# A minibinder at the helical face of a Leptospira lipoprotein

The target is a TIGR04452 family lipoprotein from Leptospira, and the sequence used here may represent a single domain of it. Its binding site is largely helical and is engaged by a minibinder of 93 residues.

Target sequence: MKINRVLSFLILTFTLSCSSFYDATGKGTIKSTEAAFQLQNAVFVGMVATVATTSSRLGSLTSVTFIDSAAGIDSKDTSALYEKKKVDACADSILTSIVLTSNLDSGLIAASSCKLKKLP

Starting binder sequence: DEYEELKKELEKLLEEAKKNGESPSLLLKILKVNLKLQRKQYDNLEEQLKKLEKKFKIAAKSITDEDDYKIFEKYYNEYKSIIEEQIEERKKQ

Predicted complex (target, then binder):
């Protein structure tokens, strides 16, 4: 029973999720590698803004290398697609958190809340 | 190939930042290499520039001191010129 329900749920999820539709409209998908770069760019802009205004000491640059995985991006799967609007919102949240706090760790916390998911 | 050389350069710059700390010039070098890697992955660099401009605009809203804004604007213009250079390089290829 539970195995059949999981298979039925996966089939329904797969049929209800349409990455081809998002591609066809041009509105909605971004490749995993581009998504990762969008999040990394949010961190970099946040760092530049903070260095320009206050201090070069924000936290570890380790957060730059992990920001995408913290948000749920699987950059090793280069064919994976993500919802562009959610990636953009995540990047904006990361950047805003860093700038408002002058702290990279706030950006990593914001990224962890994004919970981005591959499109089927 | 060029992609692998850029990856090695990025790793080297990140290692330097871990060892010696962040400086504005080192951050811009890291961003330049990262943008060159993005050129290999991004289909539309003009869209990338627009998204970057939006990010700088968001950050600028938190900068109320005029002298701080001038410093931030200097870095933004340097960053923007890096992307514009990559757009021109792609057109030549």
């Amino acid at each position: 029973m539970k195995i059949n329900r999981v298979l039925s749920f996966l089939i329904l999820t797969f049929t209800l999720s349409c990455s081809s539709f998002y591609d066809a409209t041009g509105k909605g998908t971004i490749k995993s590698t581009e998504a990762a770069f969008q999040l990394q760019n949010a961190v970099f802009v946040g760092m530049v803004a903070t260095v320009a205004t206050t201090s070069s000491r924000l936290g570890s640059l380790t957060s730059v290398t992990f920001i995408d995985s913290a948000a749920g991006i699987d950059s090793k799967d280069t064919s994976a697609l993500y919802e562009k609007k959610k990636v953009d919102a995540c990047a904006d949240s990361i950047l805003t958190s860093i700038v408002l706090t002058s702290n990279l760790d706030s950006g990593l916390i914001a990224a962890s809340s994004c919970k981005l998911k591959k499109l089927p | 190939d060029e992609y692998e050389e850029l990856k090695k350069e990025l790793e080297k710059l990140l290692e330097e930042a871990k060892k010696n700390g962040e400086s504005p010039s080192l951050l811009l070098k890291i961003l330049k290499v990262n943008l060159k890697l993005q050129r290999k992955q991004y289909d539309n660099l003009e869209e990338q520039l627009k998204k970057l401009e939006k990010k700088f605009k968001i950050a600028a809203k938190s900068i109320t001191d005029e002298d701080d804004y001038k410093i931030f604007e200097k870095y933004y213009n340097e960053y923007k010129s890096i992307i514009e250079e990559q757009i021109e390089e792609r057109k030549k290829q």

One end of the target's site is nonpolar, formed by Phe44, Val45, Met47, Val48, Ala49, Val51 and Ala52. Toward the other, target Phe37 sits among the polar Thr33, Glu34, Gln38 and Asn41, while a neighboring helical stretch contributes Lys84, Asp88 and Leu95. The binder covers this surface with helices 2, 3 and 4 and their adjoining loops.

Nothing here has been assayed: all structures and effects on binding are computed predictions. Each variant makes one change to the incumbent, the best binder so far, and is compared with it.

## Binder helices along the nonpolar patch

L27E, in binder helix 2, appears strongly detrimental to predicted binding. Binder Leu27 rests against target Met47, whereas the glutamate variant cannot be placed on the target with confidence. The likely cost is that of stripping water from a carboxylate beside a nonpolar side chain that offers nothing in return.

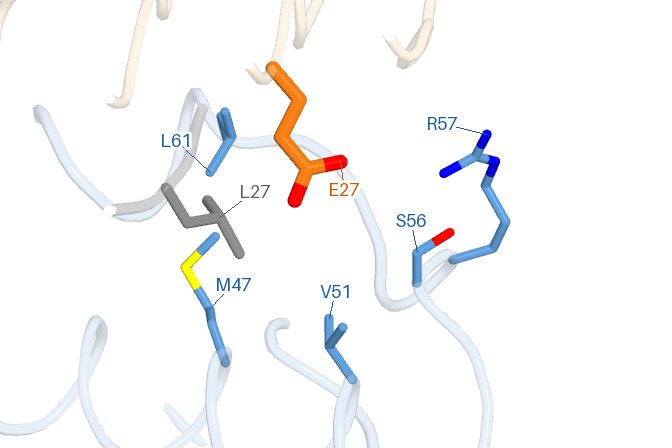
L27E near target Met47, Val51 and Leu61, with the old side chain in gray, the new one in orange and target residues in blue. These views use one predicted model apiece and draw its polar contacts as dashes; the text goes by what most predictions agree on, which may be fewer bonds.

Predicted affinity for the Y79M variant goes down sharply. Tyr79, in binder helix 4, has no steady target contact in the starting design, and the variant yields no reliable complex, so the contacts do not explain the loss. The ring may help support the binder's own fold.

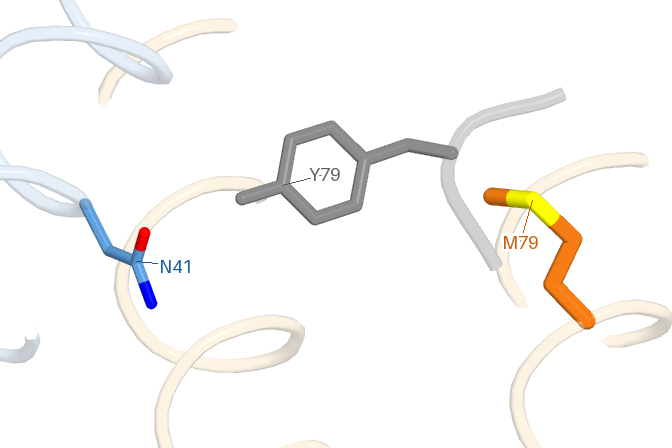
Y79M beside target Asn41.

Taken on its own, F72R appears to disfavor modelled binding heavily. Phe72, also in binder helix 4, lies against target Val48 and Ala49; with arginine there, no convincing arrangement emerges. These small hydrocarbon side chains presumably suit a flat, nonpolar ring much better than a flexible, charged group.

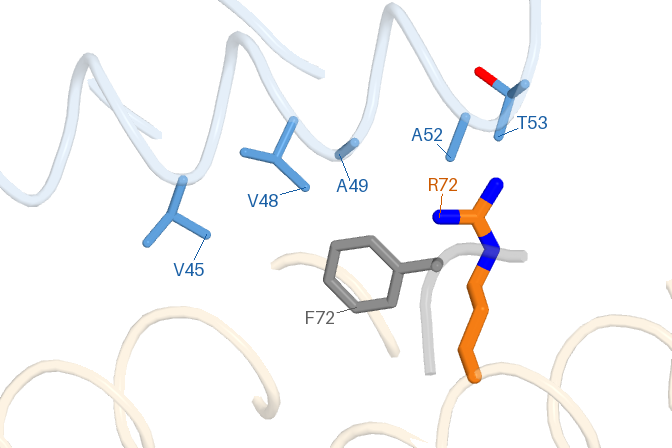
F72R with target Val45, Val48, Ala49 and Ala52.

## The middle of the site and its polar end

Once K55Q is introduced in helix 3, the binder is predicted to become much weaker. Binder Lys55 hydrogen-bonds to target Gln38 and lies along target Asn41, Ala42, Val45 and Leu95. The variant's placement is uncertain. Glutamine can still form hydrogen bonds, but it may offer too little reach and nonpolar surface to span these residues.

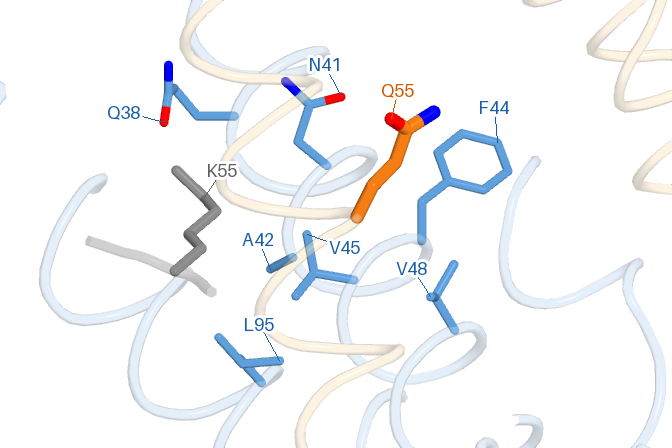
K55Q among target Gln38, Asn41, Ala42, Val45 and Leu95.

Following Y42G, computed affinity decreases greatly relative to the incumbent. Tyr42, in the loop between binder helices 2 and 3, leans on target Glu34. Glycine removes that side chain and probably loosens the backbone, either of which could explain why the variant finds no definite seat.

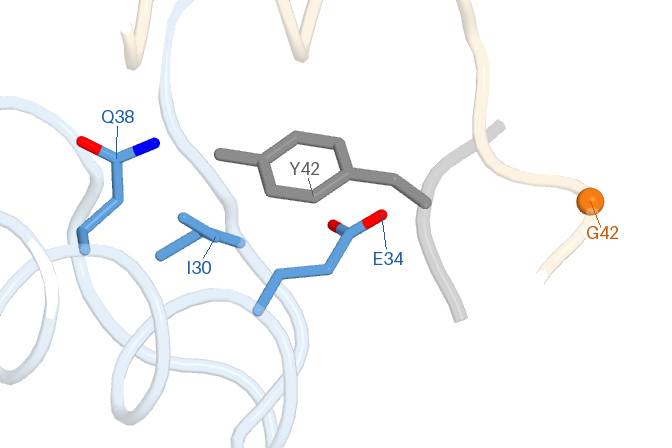
Y42G near target Ile30, Glu34 and Gln38.

For K51V, the predicted effect on binding is a large decrease. Lys51, in binder helix 3, touches target Gln38 and forms a salt bridge with target Asp88. The valine variant has no dependable bound structure. Valine is short, uncharged and a poorer helix former, so several penalties may coincide.

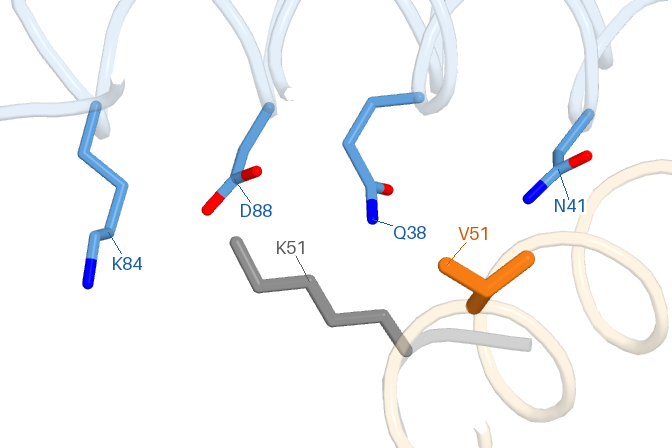
K51V with target Gln38, Lys84 and Asp88.

Y42N appears highly detrimental to computed binding. In place of binder Tyr42 and its contact with target Glu34 comes a small amide, and the complex is left poorly defined. This suggests that a polar side chain cannot stand in for the ring's broad packing surface.

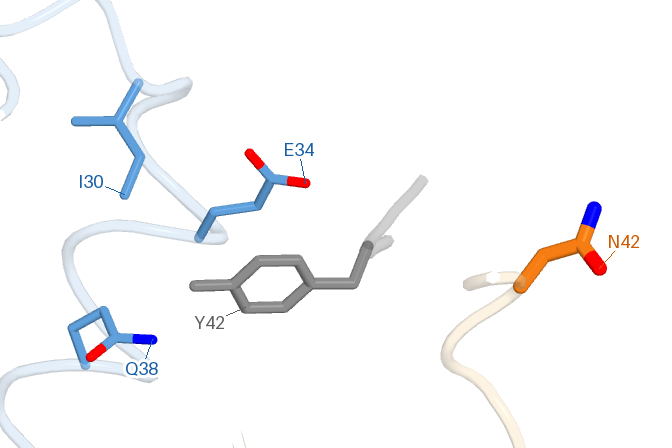
Y42N alongside target Ile30, Glu34 and Gln38.

Predicted affinity for the L35H variant falls steeply. Leu35, in binder helix 2, makes no persistent contact with the target in the incumbent, and the variant cannot be positioned reliably. The contacts give no explanation, although a polar ring might disturb the packing around this helix.

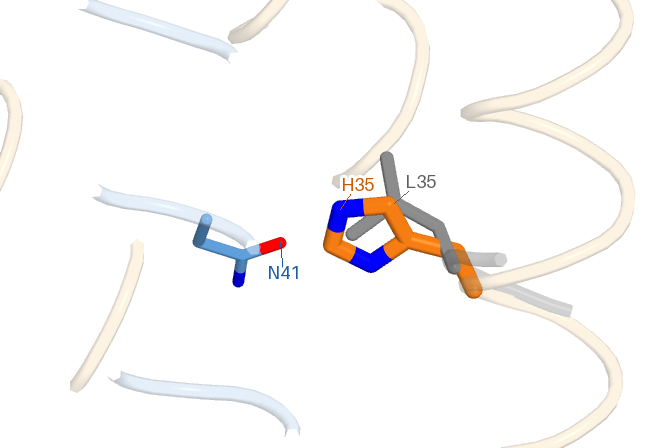
L35H near target Asn41.

By itself, Y42E is predicted to disfavor binding strongly. It puts a carboxylate where binder Tyr42 meets target Glu34, and no trustworthy complex results. Charge repulsion is plausible, but uncharged glycine and asparagine also fare badly, so lost nonpolar surface is the simpler common cause. The starting design remains the incumbent.

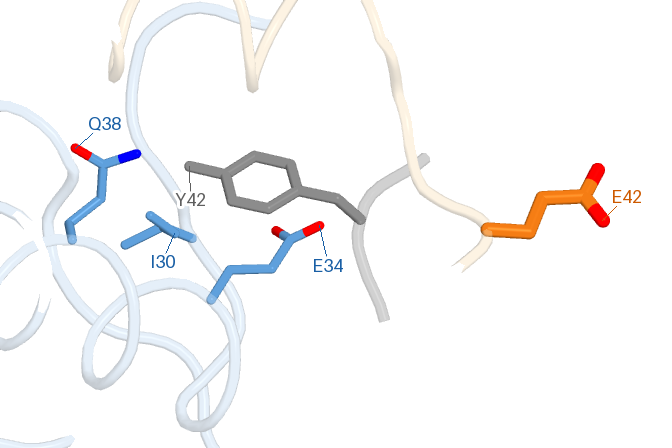
Y42E with target Ile30, Glu34 and Gln38.

## Binder helix 2 and the connecting loops

Once L31F is introduced in helix 2, the binder is predicted to become tighter. Binder Leu31 touches only target Phe44, whereas phenylalanine reaches target Val48 as well, probably covering the nonpolar patch more completely.

Contacts also shift farther away. The backbone of binder Asn44 gains a hydrogen bond to target Glu34, and binder Gln48 bonds to both the side chain and backbone of that glutamate. Binder Gln38 loses its hydrogen bond to target Asn41, while binder Phe56 and Tyr75 leave target Val45 and Ala52, respectively. The benefit may therefore include a reseating of the binder. L31F is carried forward.

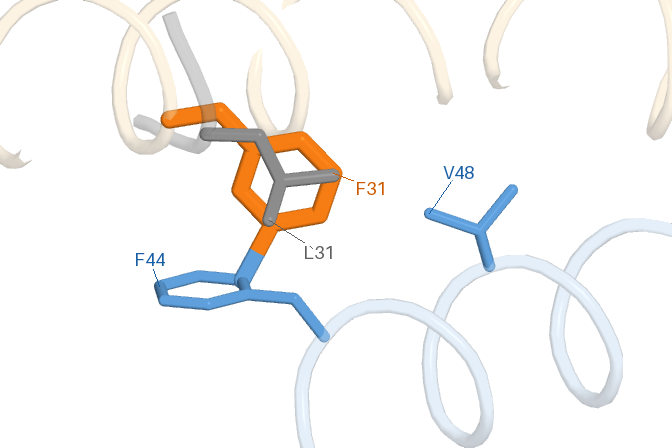
L31F with target Phe44 and Val48.

Following Q41D, modelled affinity is maintained at about the incumbent's level. Either residue at this binder loop position lies against target Thr33 and makes a backbone hydrogen bond with it, which may explain the tolerance. Elsewhere, binder Lys55 gains a hydrogen bond to target Gln38 as binder Gln48 loses one to target Glu34. The change is not kept.

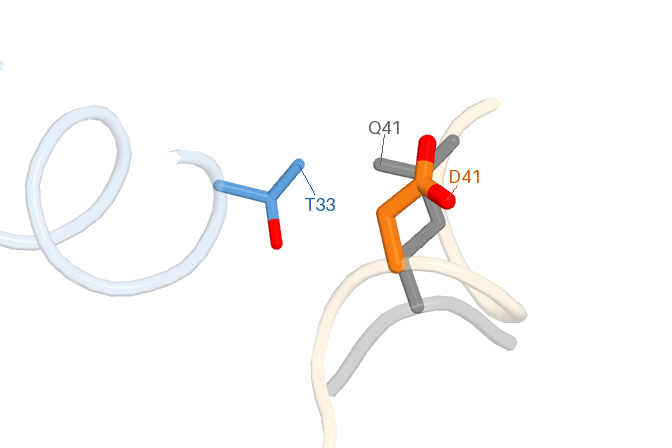
Q41D beside target Thr33.

For L27D, the computed result is a large decrease in binding. In the incumbent, binder Leu27 contacts both Met47 and Val51 of the target; with aspartate, the binding mode is unresolved. Two acids of different lengths now give the same outcome, consistent with a surface that accommodates negative charge poorly.

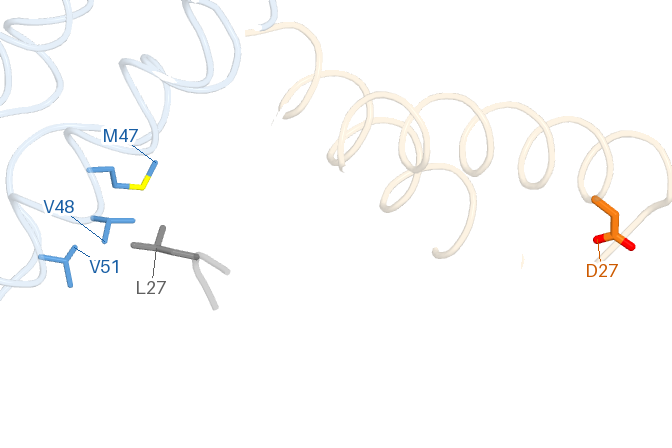
L27D near target Met47, Val48 and Val51.

Y42H appears severely detrimental to predicted binding. Binder Tyr42 now rests on target Phe37, but the histidine variant settles into no clear orientation. Aromatic character alone seems insufficient, perhaps because imidazole is smaller and more polar than the tyrosine ring.

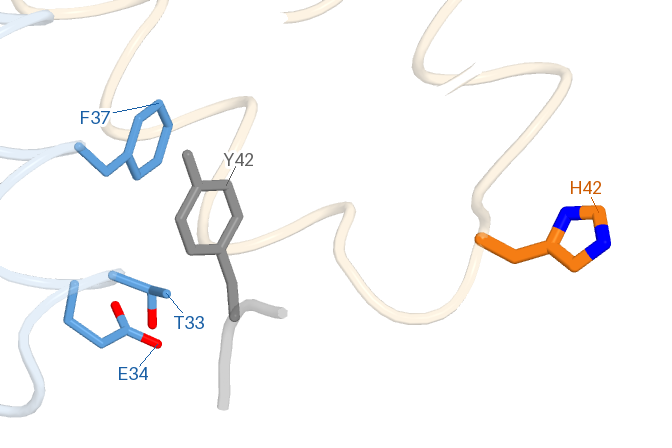
Y42H with target Thr33, Glu34 and Phe37.

Predicted affinity for the I63S variant goes down by a wide margin. Ile63, in the loop between binder helices 3 and 4, covers target Ala49 and Thr53. Serine leaves the docking uncertain, probably because its small, polar side chain cannot replace that hydrocarbon contact. The incumbent still carries L31F alone.

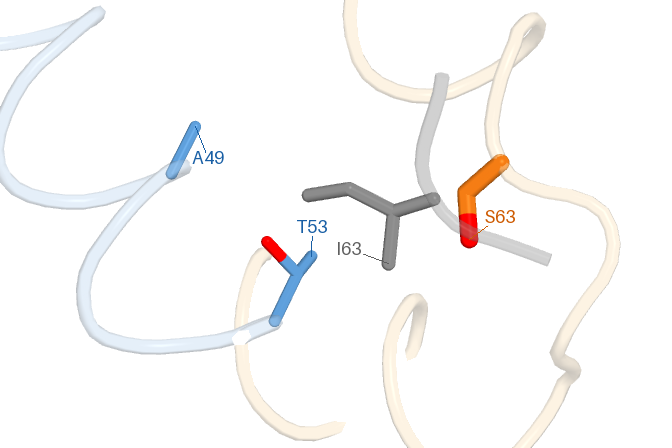
I63S beside target Ala49 and Thr53.

## Binder helix 3 around target Gln38

Taken on its own, K55Y appears to favor modelled binding. In the incumbent, binder Lys55 touches target Gln38, Asn41, Ala42, Val45 and Leu95 without forming a salt bridge. Tyrosine retains the last four contacts, adds target Ala91 and hydrogen-bonds to target Gln38. Binder Phe31 also reaches target Met47, and binder Gln48 meets target Gln38 while giving up its bond to the backbone of target Glu34.

Read together with K55Q, this suggests that the position calls for a long, substantially nonpolar side chain with a polar tip, and that positive charge is dispensable. K55Y joins L31F in the incumbent.

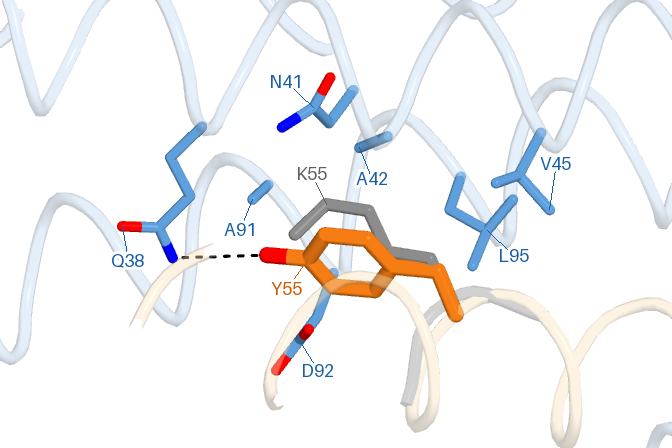
K55Y among target Gln38, Asn41, Ala42, Val45, Ala91 and Leu95.

Once K51M is introduced, the binder is expected to become far weaker. Binder Lys51 lies against target Gln38, hydrogen-bonds to it and pairs with target Asp88. Methionine has similar length and suits a helix, yet gives no well-defined complex. Since valine also fares poorly, the charged amino group is probably what matters, in contrast to binder position 55 just one turn away.

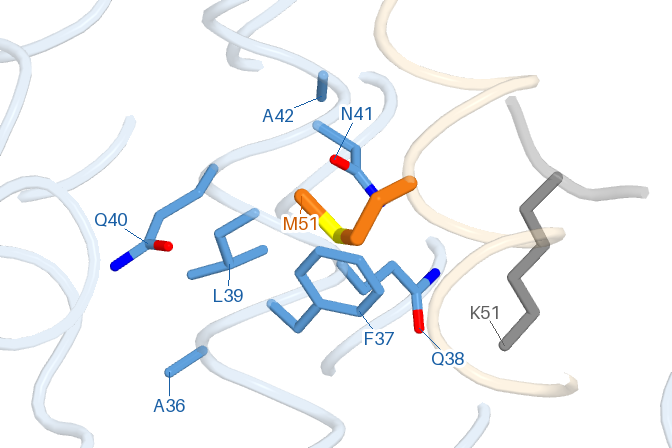
K51M near target Phe37, Gln38 and Asn41.

## The edges of the interface

Following K18E, predicted affinity increases relative to the incumbent. Lys18, in binder helix 1, has no lasting target contact, whereas glutamate forms a salt bridge and a backbone hydrogen bond with Arg57 in a target loop. Reversing the charge plausibly creates an attraction at this edge. Binder Gln48 also gains contact with target Glu34 and a hydrogen bond to target Gln38, while binder Tyr79 loses its packing against target Asn41. K18E is retained.

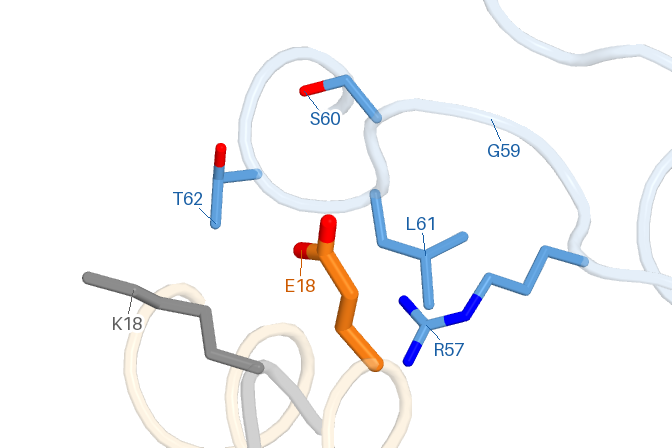
K18E with target Arg57, Gly59, Ser60 and Leu61.

For Y42I, the predicted effect on binding is a large increase. Binder Tyr42 contacts target Phe37, while isoleucine fits against both Phe37 and Glu34. The rest of the loop adjusts: binder Asp43 and Asn44 gain backbone hydrogen bonds to target Glu34, although this brings the negative charges of Asp43 and Glu34 close together. Binder Asn44 gives up its side-chain hydrogen bond and packing with that glutamate, and binder Leu45 leaves target Phe37.

Glycine, asparagine, glutamate and histidine could all have suggested that tyrosine is irreplaceable. Although they are tested in earlier incumbents, a reading that fits every case is that this position needs hydrophobic bulk, and that a compact, branched shape lets the loop backbone approach the target more favorably. Y42I is carried forward.

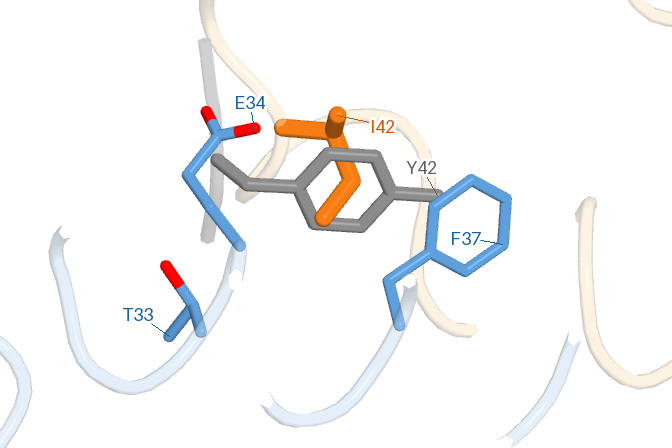
Y42I beside target Thr33, Glu34 and Phe37.

N44I, in the same binder loop, appears detrimental to predicted binding. Binder Asn44 makes a backbone hydrogen bond to target Glu34, whereas isoleucine instead presses against target Glu34 and Phe37. Binder Leu45 returns to target Phe37, and binder Gln48 gains contact with target Glu34 and a hydrogen bond to target Gln38. However, binder Ile42 loses both its contacts, and binder Gln41 loses its backbone bond to target Thr33. The two isoleucines seem to compete for one surface, and the change is not kept.

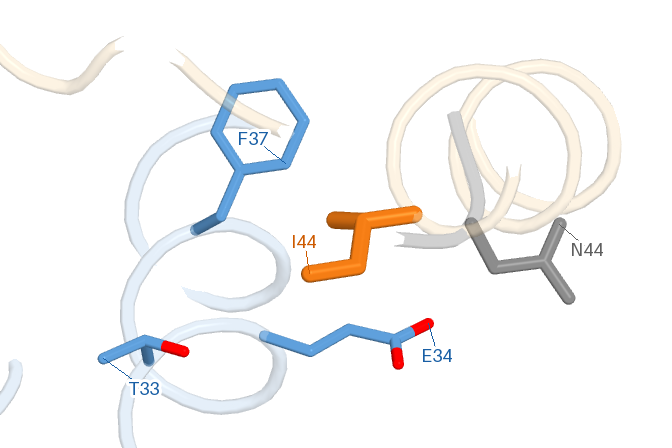
N44I with target Thr33, Glu34 and Phe37.

## The interface as a whole

The best design overall is K18E/L31F/Y42I/K55Y. It is predicted to bind far better than the starting design, and its interface is modelled with confidence.

Final binder sequence: DEYEELKKELEKLLEEAEKNGESPSLLLKIFKVNLKLQRKQIDNLEEQLKKLEKYFKIAAKSITDEDDYKIFEKYYNEYKSIIEEQIEERKKQ

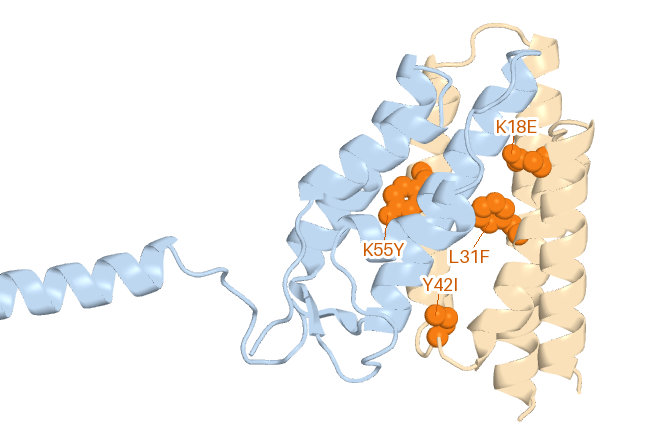
The whole final complex, with the target in pale blue, the binder in pale orange and the side chains of K18E/L31F/Y42I/K55Y as orange spheres.

The predictions favor a binder that covers the target's nonpolar patch with substantial hydrophobic side chains: leucine at binder position 27, phenylalanine at 31 and 72, and isoleucine at 63. In the middle of the site, they favor binder Tyr55, which combines broad packing with a hydrogen bond to target Gln38, and binder Lys51, which supplies a positive charge for target Asp88. At the polar end, they favor binder Ile42 against target Phe37, with the surrounding loop backbone free to bond to target Thr33 and Glu34. Binder position 41 accepts either glutamine or aspartate.

Glutamate is preferred to lysine at binder position 18, although its pairing with target Arg57 is not among the final design's steady contacts, so that explanation remains tentative. Binder Leu35 and Tyr79 are worth preserving despite their initial lack of steady contacts: in the final complex, the first meets target Phe37 and the second meets target Asn41 and Phe44.

On the binder, the predictions argue against acids at 27, arginine at 72, serine at 63, glutamine at 55, loss of the charge at 51, glycine or the smaller polar and acidic residues at 42, and a competing isoleucine at 44.